Interviewer: A phenylalanine sits among the helices at this site on a DUF458 domain-containing protein from a Planctomycetota bacterium. The target sequence is: MWRSLSGKPTPDLIASVQELLRCDREVIHVGSDSQHYGTATHYVTVVAVVDPGQGGRVFYRRTSIPRTQSLGHKLFLEAELSLEIALTLSRAIAHDIVVHVDVNEDLKHKSSRYVRALAGMVLGHGFQVRVKPDSWCATHVADSLVKGKHAGAA

The starting minibinder, 84 residues long, is: MKLPEVDLEDENGKIIHVRFLIARERDPKSGRMIWTIKILNEGMTGEELLDLFLENGDKTRELVRSISPDITLLEFFRAALAAN

Computed backbone of the complex, before any changes:
């Protein structure tokens, strides 16, 4: 189930995004993040429609998948969730779509070894790609939503 | 149907010689044509194979191009993860 940032249900994501597209300057950003929780990993995928100078609107969806064994598997599933909704949107919408991938080119980060494969996967479908530290849709928006679900557990 | 072989480097620099079967098959559950992989290396899991491909992105892209013009990296990684 897709929701607006306030938590209000958005049963038709495509229509809701289309309503926000008034001209050709808006850009759609898609990103995901995850957090392990017991035997599951919780993923949040975000769609942000940004109009330069006017701010943006955010939609999100939660997905729970059995906990992965490897970092590569987890990062692939994050990228896959983002790419799937980007592909769905691109069939209905002509605006530019930027896919954010939660990997860092800096070699001190474990995720750096996955950058070429995962960014290449996204680029192969004709989307623009952002990686850390410029991947705000994943590192800030999706991260806040996936971690906010845990804040109430204490 | 093809039988690729490739040398992939793990995170420690160890060279792993990977052998696998790849074919385009009808998925009986969905009815759609999908790519399937059968790993020929004994004991290797789909997750391990996926990790090796993800860690060798350039070599993997070249390999995938040599297998078919019609397979995407997304399809290839899905097939690897689901292997065996």
């Amino acid at each position: 189930m897709w929701r607006s940032l306030s938590g209000k249900p958005t049963p038709d994501l495509i229509a809701s995004v289309q309503e926000l597209l008034r001209c050709d300057r808006e850009v759609i950003h898609v990103g995901s993040d995850s957090q392990h929780y017991g035997t599951a990993t919780h993923y949040v995928t975000v769609v942000a429609v940004v109009d330069p100078g006017q701010g943006g609107r955010v939609f999100y969806r939660r997905t729970s998948i059995p906990r992965t064994q490897s970092l590569g598997h987890k990062l692939f599933l994050e990228a896959e969730l983002s790419l799937e909704i980007a592909l769905t949107l691109s069939r209905a919408i002509a605006h530019d779509i930027v896919v954010h991938v939660d990997v860092n080119e800096d070699l001190k980060h474990k995720s750096s070894r996955y950058v070429r494969a995962l960014a290449g996967m996204v680029l192969g479908h004709g989307f623009q790609v952002r990686v850390k530290p410029d991947s705000w849709c994943a590192t800030h928006v999706a991260d806040s939503l996936v971690k906010g679900k845990h804040a109430g557990a204490a | 149907m093809k039988l690729p072989e490739v040398d992939l480097e793990d995170e420690n620099g160890k060279i792993i010689h990977v052998r696998f079967l790849i074919a385009r098959e009808r998925d009986p559950k969905s009815g759609r044509m999908i790519w399937t992989i059968k790993i020929l290396n004994e004991g290797m899991t789909g997750e391990e194979l996926l990790d090796l491909f993800l860690e060798n992105g350039d070599k993997t892209r070249e390999l995938v191009r040599s297998i078919s013009p019609d397979i995407t990296l997304l399809e290839f990684f899905r097939a690897a993860l689901a292997a065996n």

How do they meet?

Designer: That phenylalanine, target F76, touches the binder's first and third helices, while the second helix lies by target R116. Every structure here is computed, and each mutation's effect is inferred from predictions rather than measured.

Interviewer: Call the best design so far the reference. Does the binder mutation E55→M compromise binding relative to it?

Designer: No, it's a predicted improvement, and it becomes the reference. Both side chains rest against target R113 and Y114 from the first helix, while binder D51 switches its hydrogen bond from target S70 to Y114. Methionine may suit the tyrosine ring better than a charged group does.

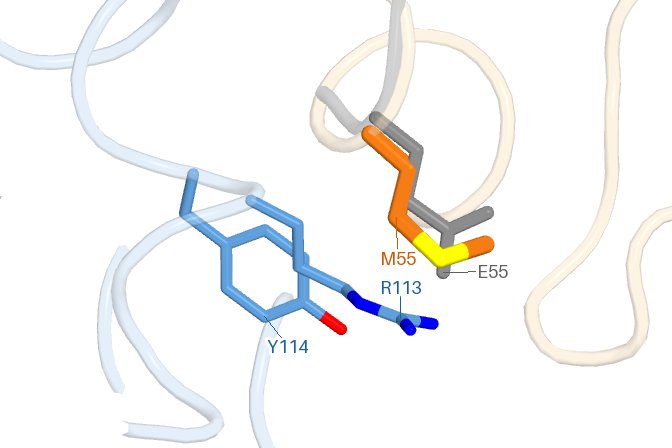
E55→M beside target R113 and Y114, with the old side chain gray, the new one orange and target residues blue. Here and below, any dashes link polar atoms that lie close in one sampled model; the text goes by what most predictions agree on, which may be fewer bonds.

Interviewer: What does R78→E do to the interaction?

Designer: It's predicted to loosen it, so arginine stays. From the third helix, arginine forms salt bridges with target E80 and E84. Glutamate instead puts a negative charge near E80, which probably repels it.

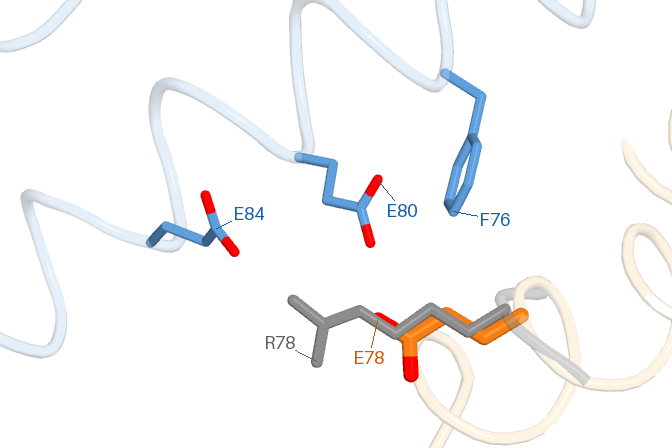
R78→E with target F76, E80 and E84.

Interviewer: Suppose N12→D goes in. What happens to binding?

Designer: Predicted binding stays put, as does the reference. Neither side chain makes lasting contact with the target from this loop.

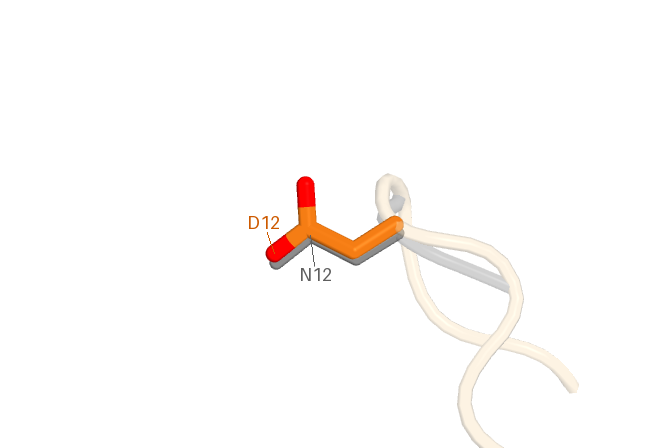
N12→D, with no target residue near enough to draw.

Interviewer: Which direction does binding move with L81→A?

Designer: It stays about flat in the prediction, and the mutation isn't kept. Leucine, late in the third helix, lies against target H73 and F76, whereas alanine only grazes H73. That packing seems dispensable.

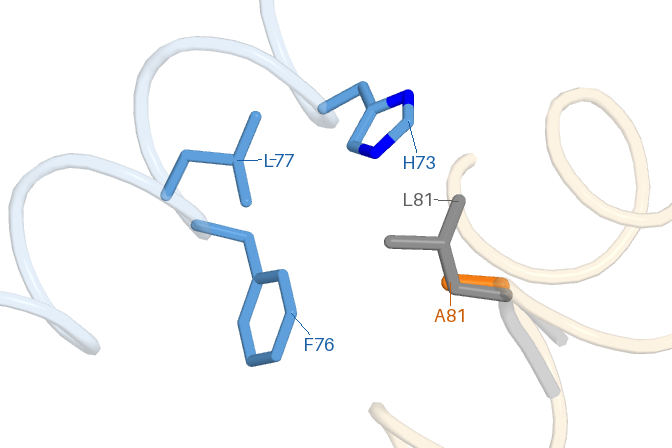
L81→A with target H73, F76 and L77.

Interviewer: What's the effect of L54→N?

Designer: Negative, by a large predicted margin, so leucine stays. It nestles among target G72, Y114, A117 and L118 from the first helix. The variant can't be placed reliably, so its contacts are unknown, but a polar amide probably suits that largely nonpolar patch poorly.

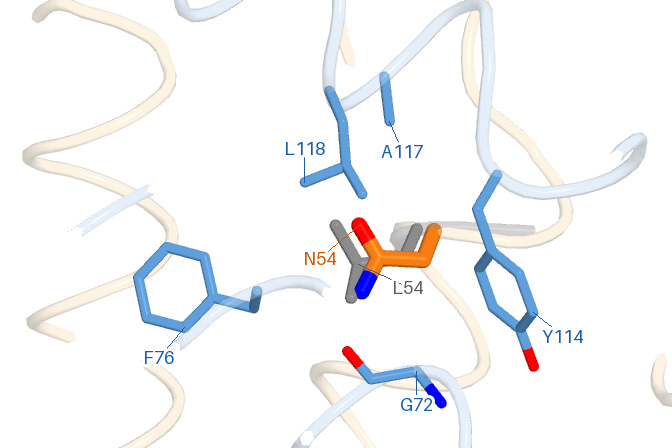
L54→N laid onto the reference's pose, with target G72, F76, Y114, A117 and L118.

Interviewer: Assume L73→I is introduced. Is binding predicted to drop?

Designer: Yes, it's predicted to drop, and the reference stands. This third-helix leucine touches target G120 and M121, but isoleucine reaches only M121. Binder E47 also loses a hydrogen bond to the target S70 backbone. Both side chains are nonpolar, so shape probably matters.

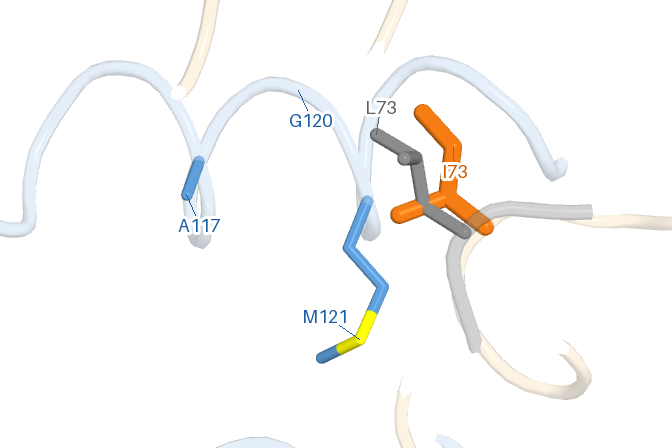
L73→I with target A117, G120 and M121.

Interviewer: Does L73→Q compromise binding?

Designer: Yes, predicted binding suffers, so leucine remains. Glutamine also keeps target M121 and misses G120. Elsewhere, binder F77 leaves target A117, and binder E47 loses its hydrogen bond to the target Q69 backbone. Leucine may be better at covering the shallow spot a glycine leaves.

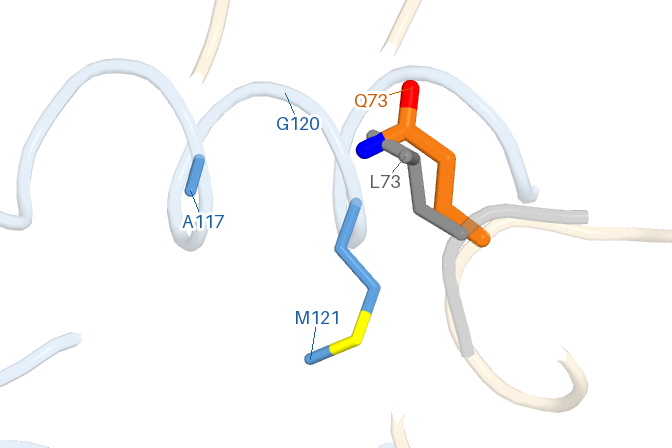
L73→Q with target A117, G120 and M121.

Interviewer: Say what E47→T does to the interaction.

Designer: Nothing notable; the modelled interaction holds and the reference is unchanged. This first-helix glutamate hydrogen-bonds to target H73 and the backbone of Q69 and S70. The shorter threonine simply leans on H73, so those bonds apparently add little overall.

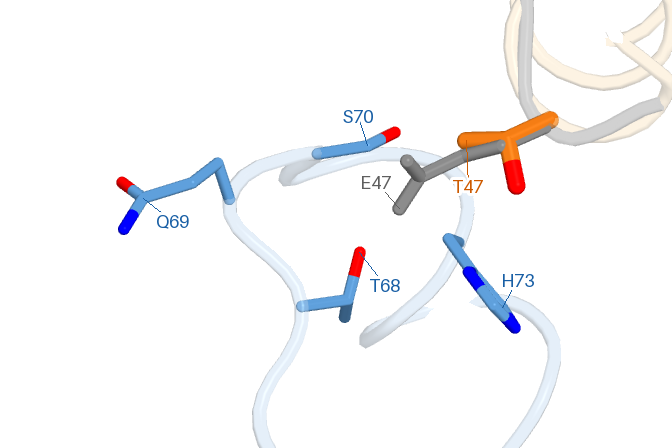
E47→T with target T68, Q69, S70 and H73.

Interviewer: What happens to binding if this round brings in L74→S?

Designer: Predicted binding decreases, so it's set aside. From the third helix, leucine spans target F76, E80, L83, M121 and H125. Serine keeps M121 and hydrogen-bonds to H125, while binder R78 loses its salt bridge to target E84. The new bond seemingly can't repay those losses.

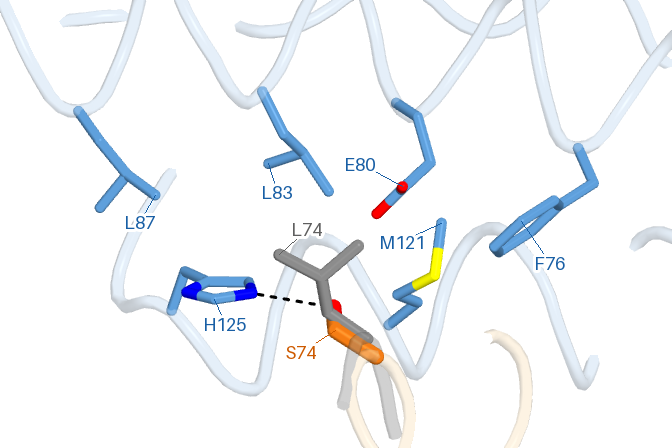
L74→S with target F76, E80, L83, L87, M121 and H125.

Interviewer: Which way does binding move with F77→L?

Designer: Downward in the prediction, so phenylalanine stays. Its ring extends from the third helix to target F76, A117 and M121. Leucine meets only F76, and binder L54 loses touch with target A117. The broad ring probably fills this nonpolar space better.

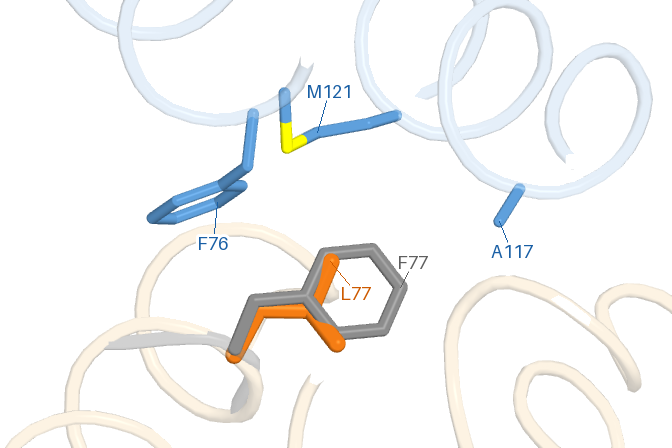
F77→L with target F76, A117 and M121.

Interviewer: And the effect of L74→A?

Designer: Negative, as modelled, and the reference stands. Of leucine's partners, alanine retains only target M121, and binder R78 again loses target E84. Since both small replacements fare worse, polar or not, missing bulk is the likely cause.

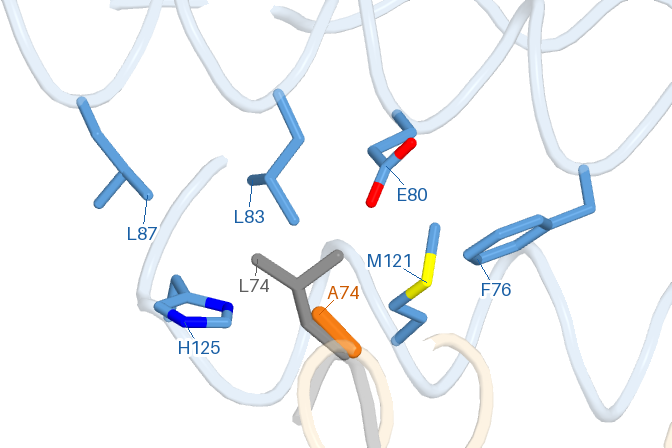
L74→A with target F76, E80, L83, L87, M121 and H125.

Interviewer: With R32→K, is binding predicted to drop?

Designer: No, it's predicted to stay level, and the mutation isn't carried forward. This position in the third strand has no stable target contact with either residue.

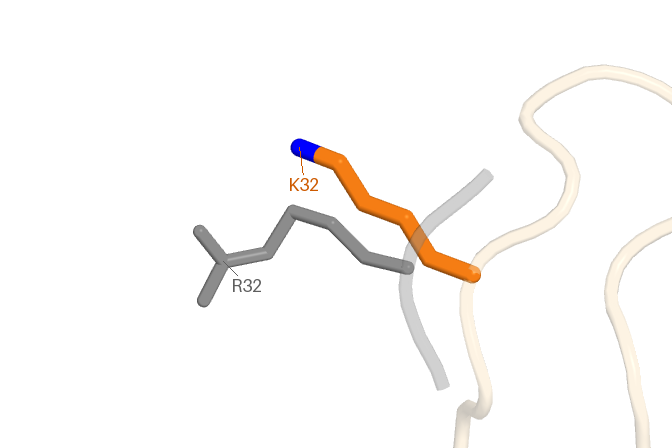
R32→K, with no target residue close enough to show.

Interviewer: Does R61→I compromise binding relative to the reference?

Designer: No, it's a predicted improvement, and it joins M55 in the new reference. Arginine in the second helix holds a positive charge near target R116, whereas isoleucine packs against that residue. The backbones of binder E9 and D10 gain hydrogen bonds to target R113, though binder L54 loses target A117. Trading repulsion for packing plausibly helps.

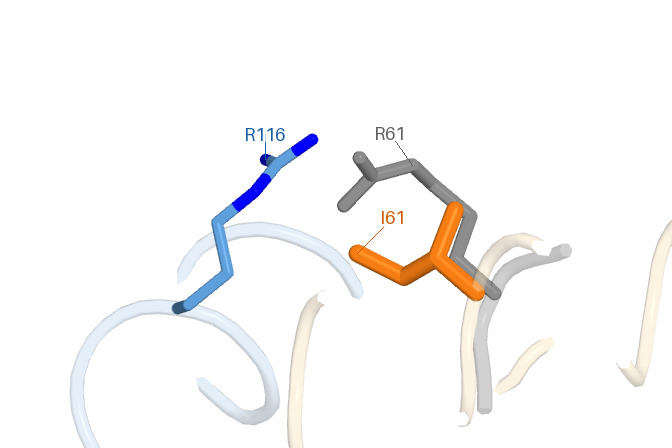
R61→I with target R116.

Interviewer: What does D58→N do to the interaction?

Designer: It holds in the prediction, and aspartate stays. This second-helix residue exchanges a salt bridge with target R116 for a hydrogen bond and still lies against it. The negative charge appears optional.

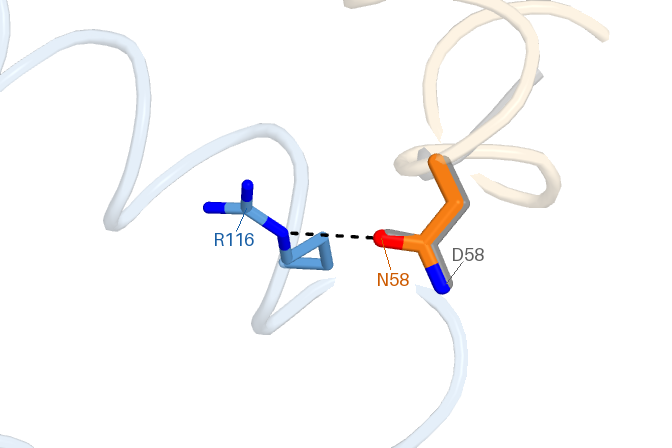
D58→N with target R116.

Interviewer: Suppose I61→Y goes in. What happens?

Designer: Predicted binding decreases, so isoleucine stays. Tyrosine gives up the packing against target R116 and finds no lasting partner, and binder D10 loses its backbone hydrogen bond to target R113. Being uncharged seems insufficient here; the side chain probably has to fit as well.

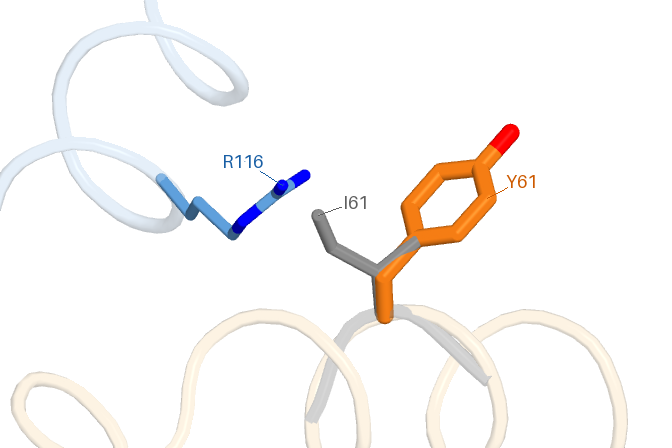
I61→Y with target R116.

Interviewer: Which direction does binding move with L54→W?

Designer: Sharply downward in the prediction, and leucine remains. Tryptophan keeps target Y114 and L118 and adds L75, F76 and A117, but leaves G72. Binder R78 gains contact with target F76, yet binder E9, E47 and D51 lose hydrogen bonds to target R113, S70 and Y114, respectively. The bulky ring may push the surrounding interface out of position.

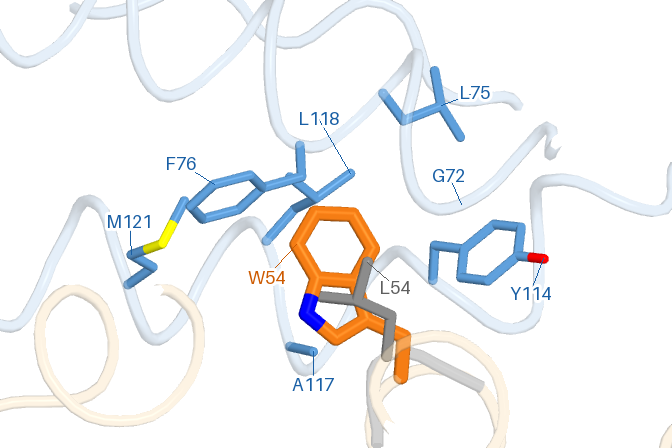
L54→W with target G72, L75, F76, Y114, A117, L118 and M121.

Interviewer: What's the effect of D58→S?

Designer: Neutral, as predicted, so the reference stands. Serine loses aspartate's salt bridge and only brushes target R116, again suggesting that this pairing contributes little.

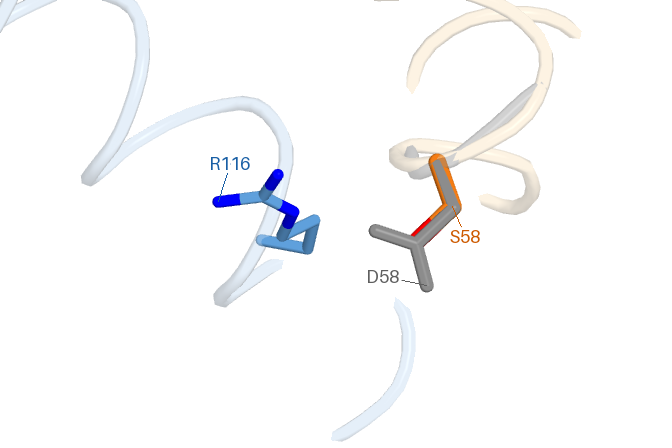
D58→S with target R116.

Interviewer: Which design comes out best overall?

Designer: E55→M + R61→I, which is predicted to bind far better than the start, with a confidently modelled interface. Its sequence is: MKLPEVDLEDENGKIIHVRFLIARERDPKSGRMIWTIKILNEGMTGEELLDLFLMNGDKTIELVRSISPDITLLEFFRAALAAN

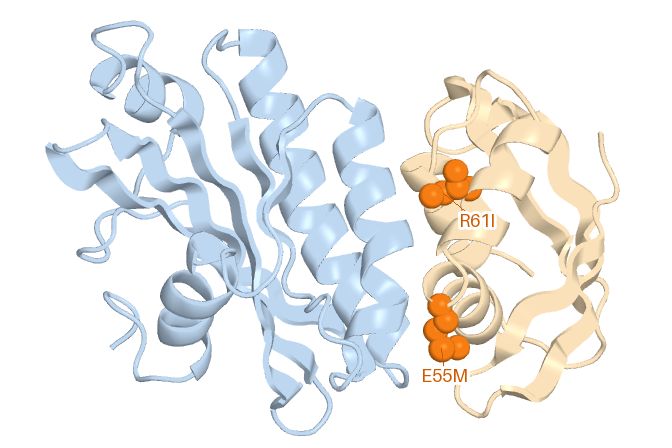
The final complex, with the target pale blue, the binder pale orange and the side chains from E55→M + R61→I as orange spheres.

Interviewer: So what does this target want from a binder?

Designer: The predictions favor a closely fitted nonpolar core. That means leucine at binder 54 against target G72, Y114 and L118, with leucines at binder 73 and 74 and phenylalanine at 77 covering the surface around target F76, G120 and M121. Around that core, they favor arginine at binder 78 facing target E80 and E84, methionine at 55 beside target R113 and Y114, and isoleucine at 61 against target R116. Binder positions 12, 32, 47, 58 and 81 tolerate the substitutions tried.

On the binder, the predictions argue most strongly against a polar or oversized residue at 54. They also disfavor shrinking 74 or 77, reshaping 73, putting tyrosine at 61, or placing like charges opposite target E80 or R116.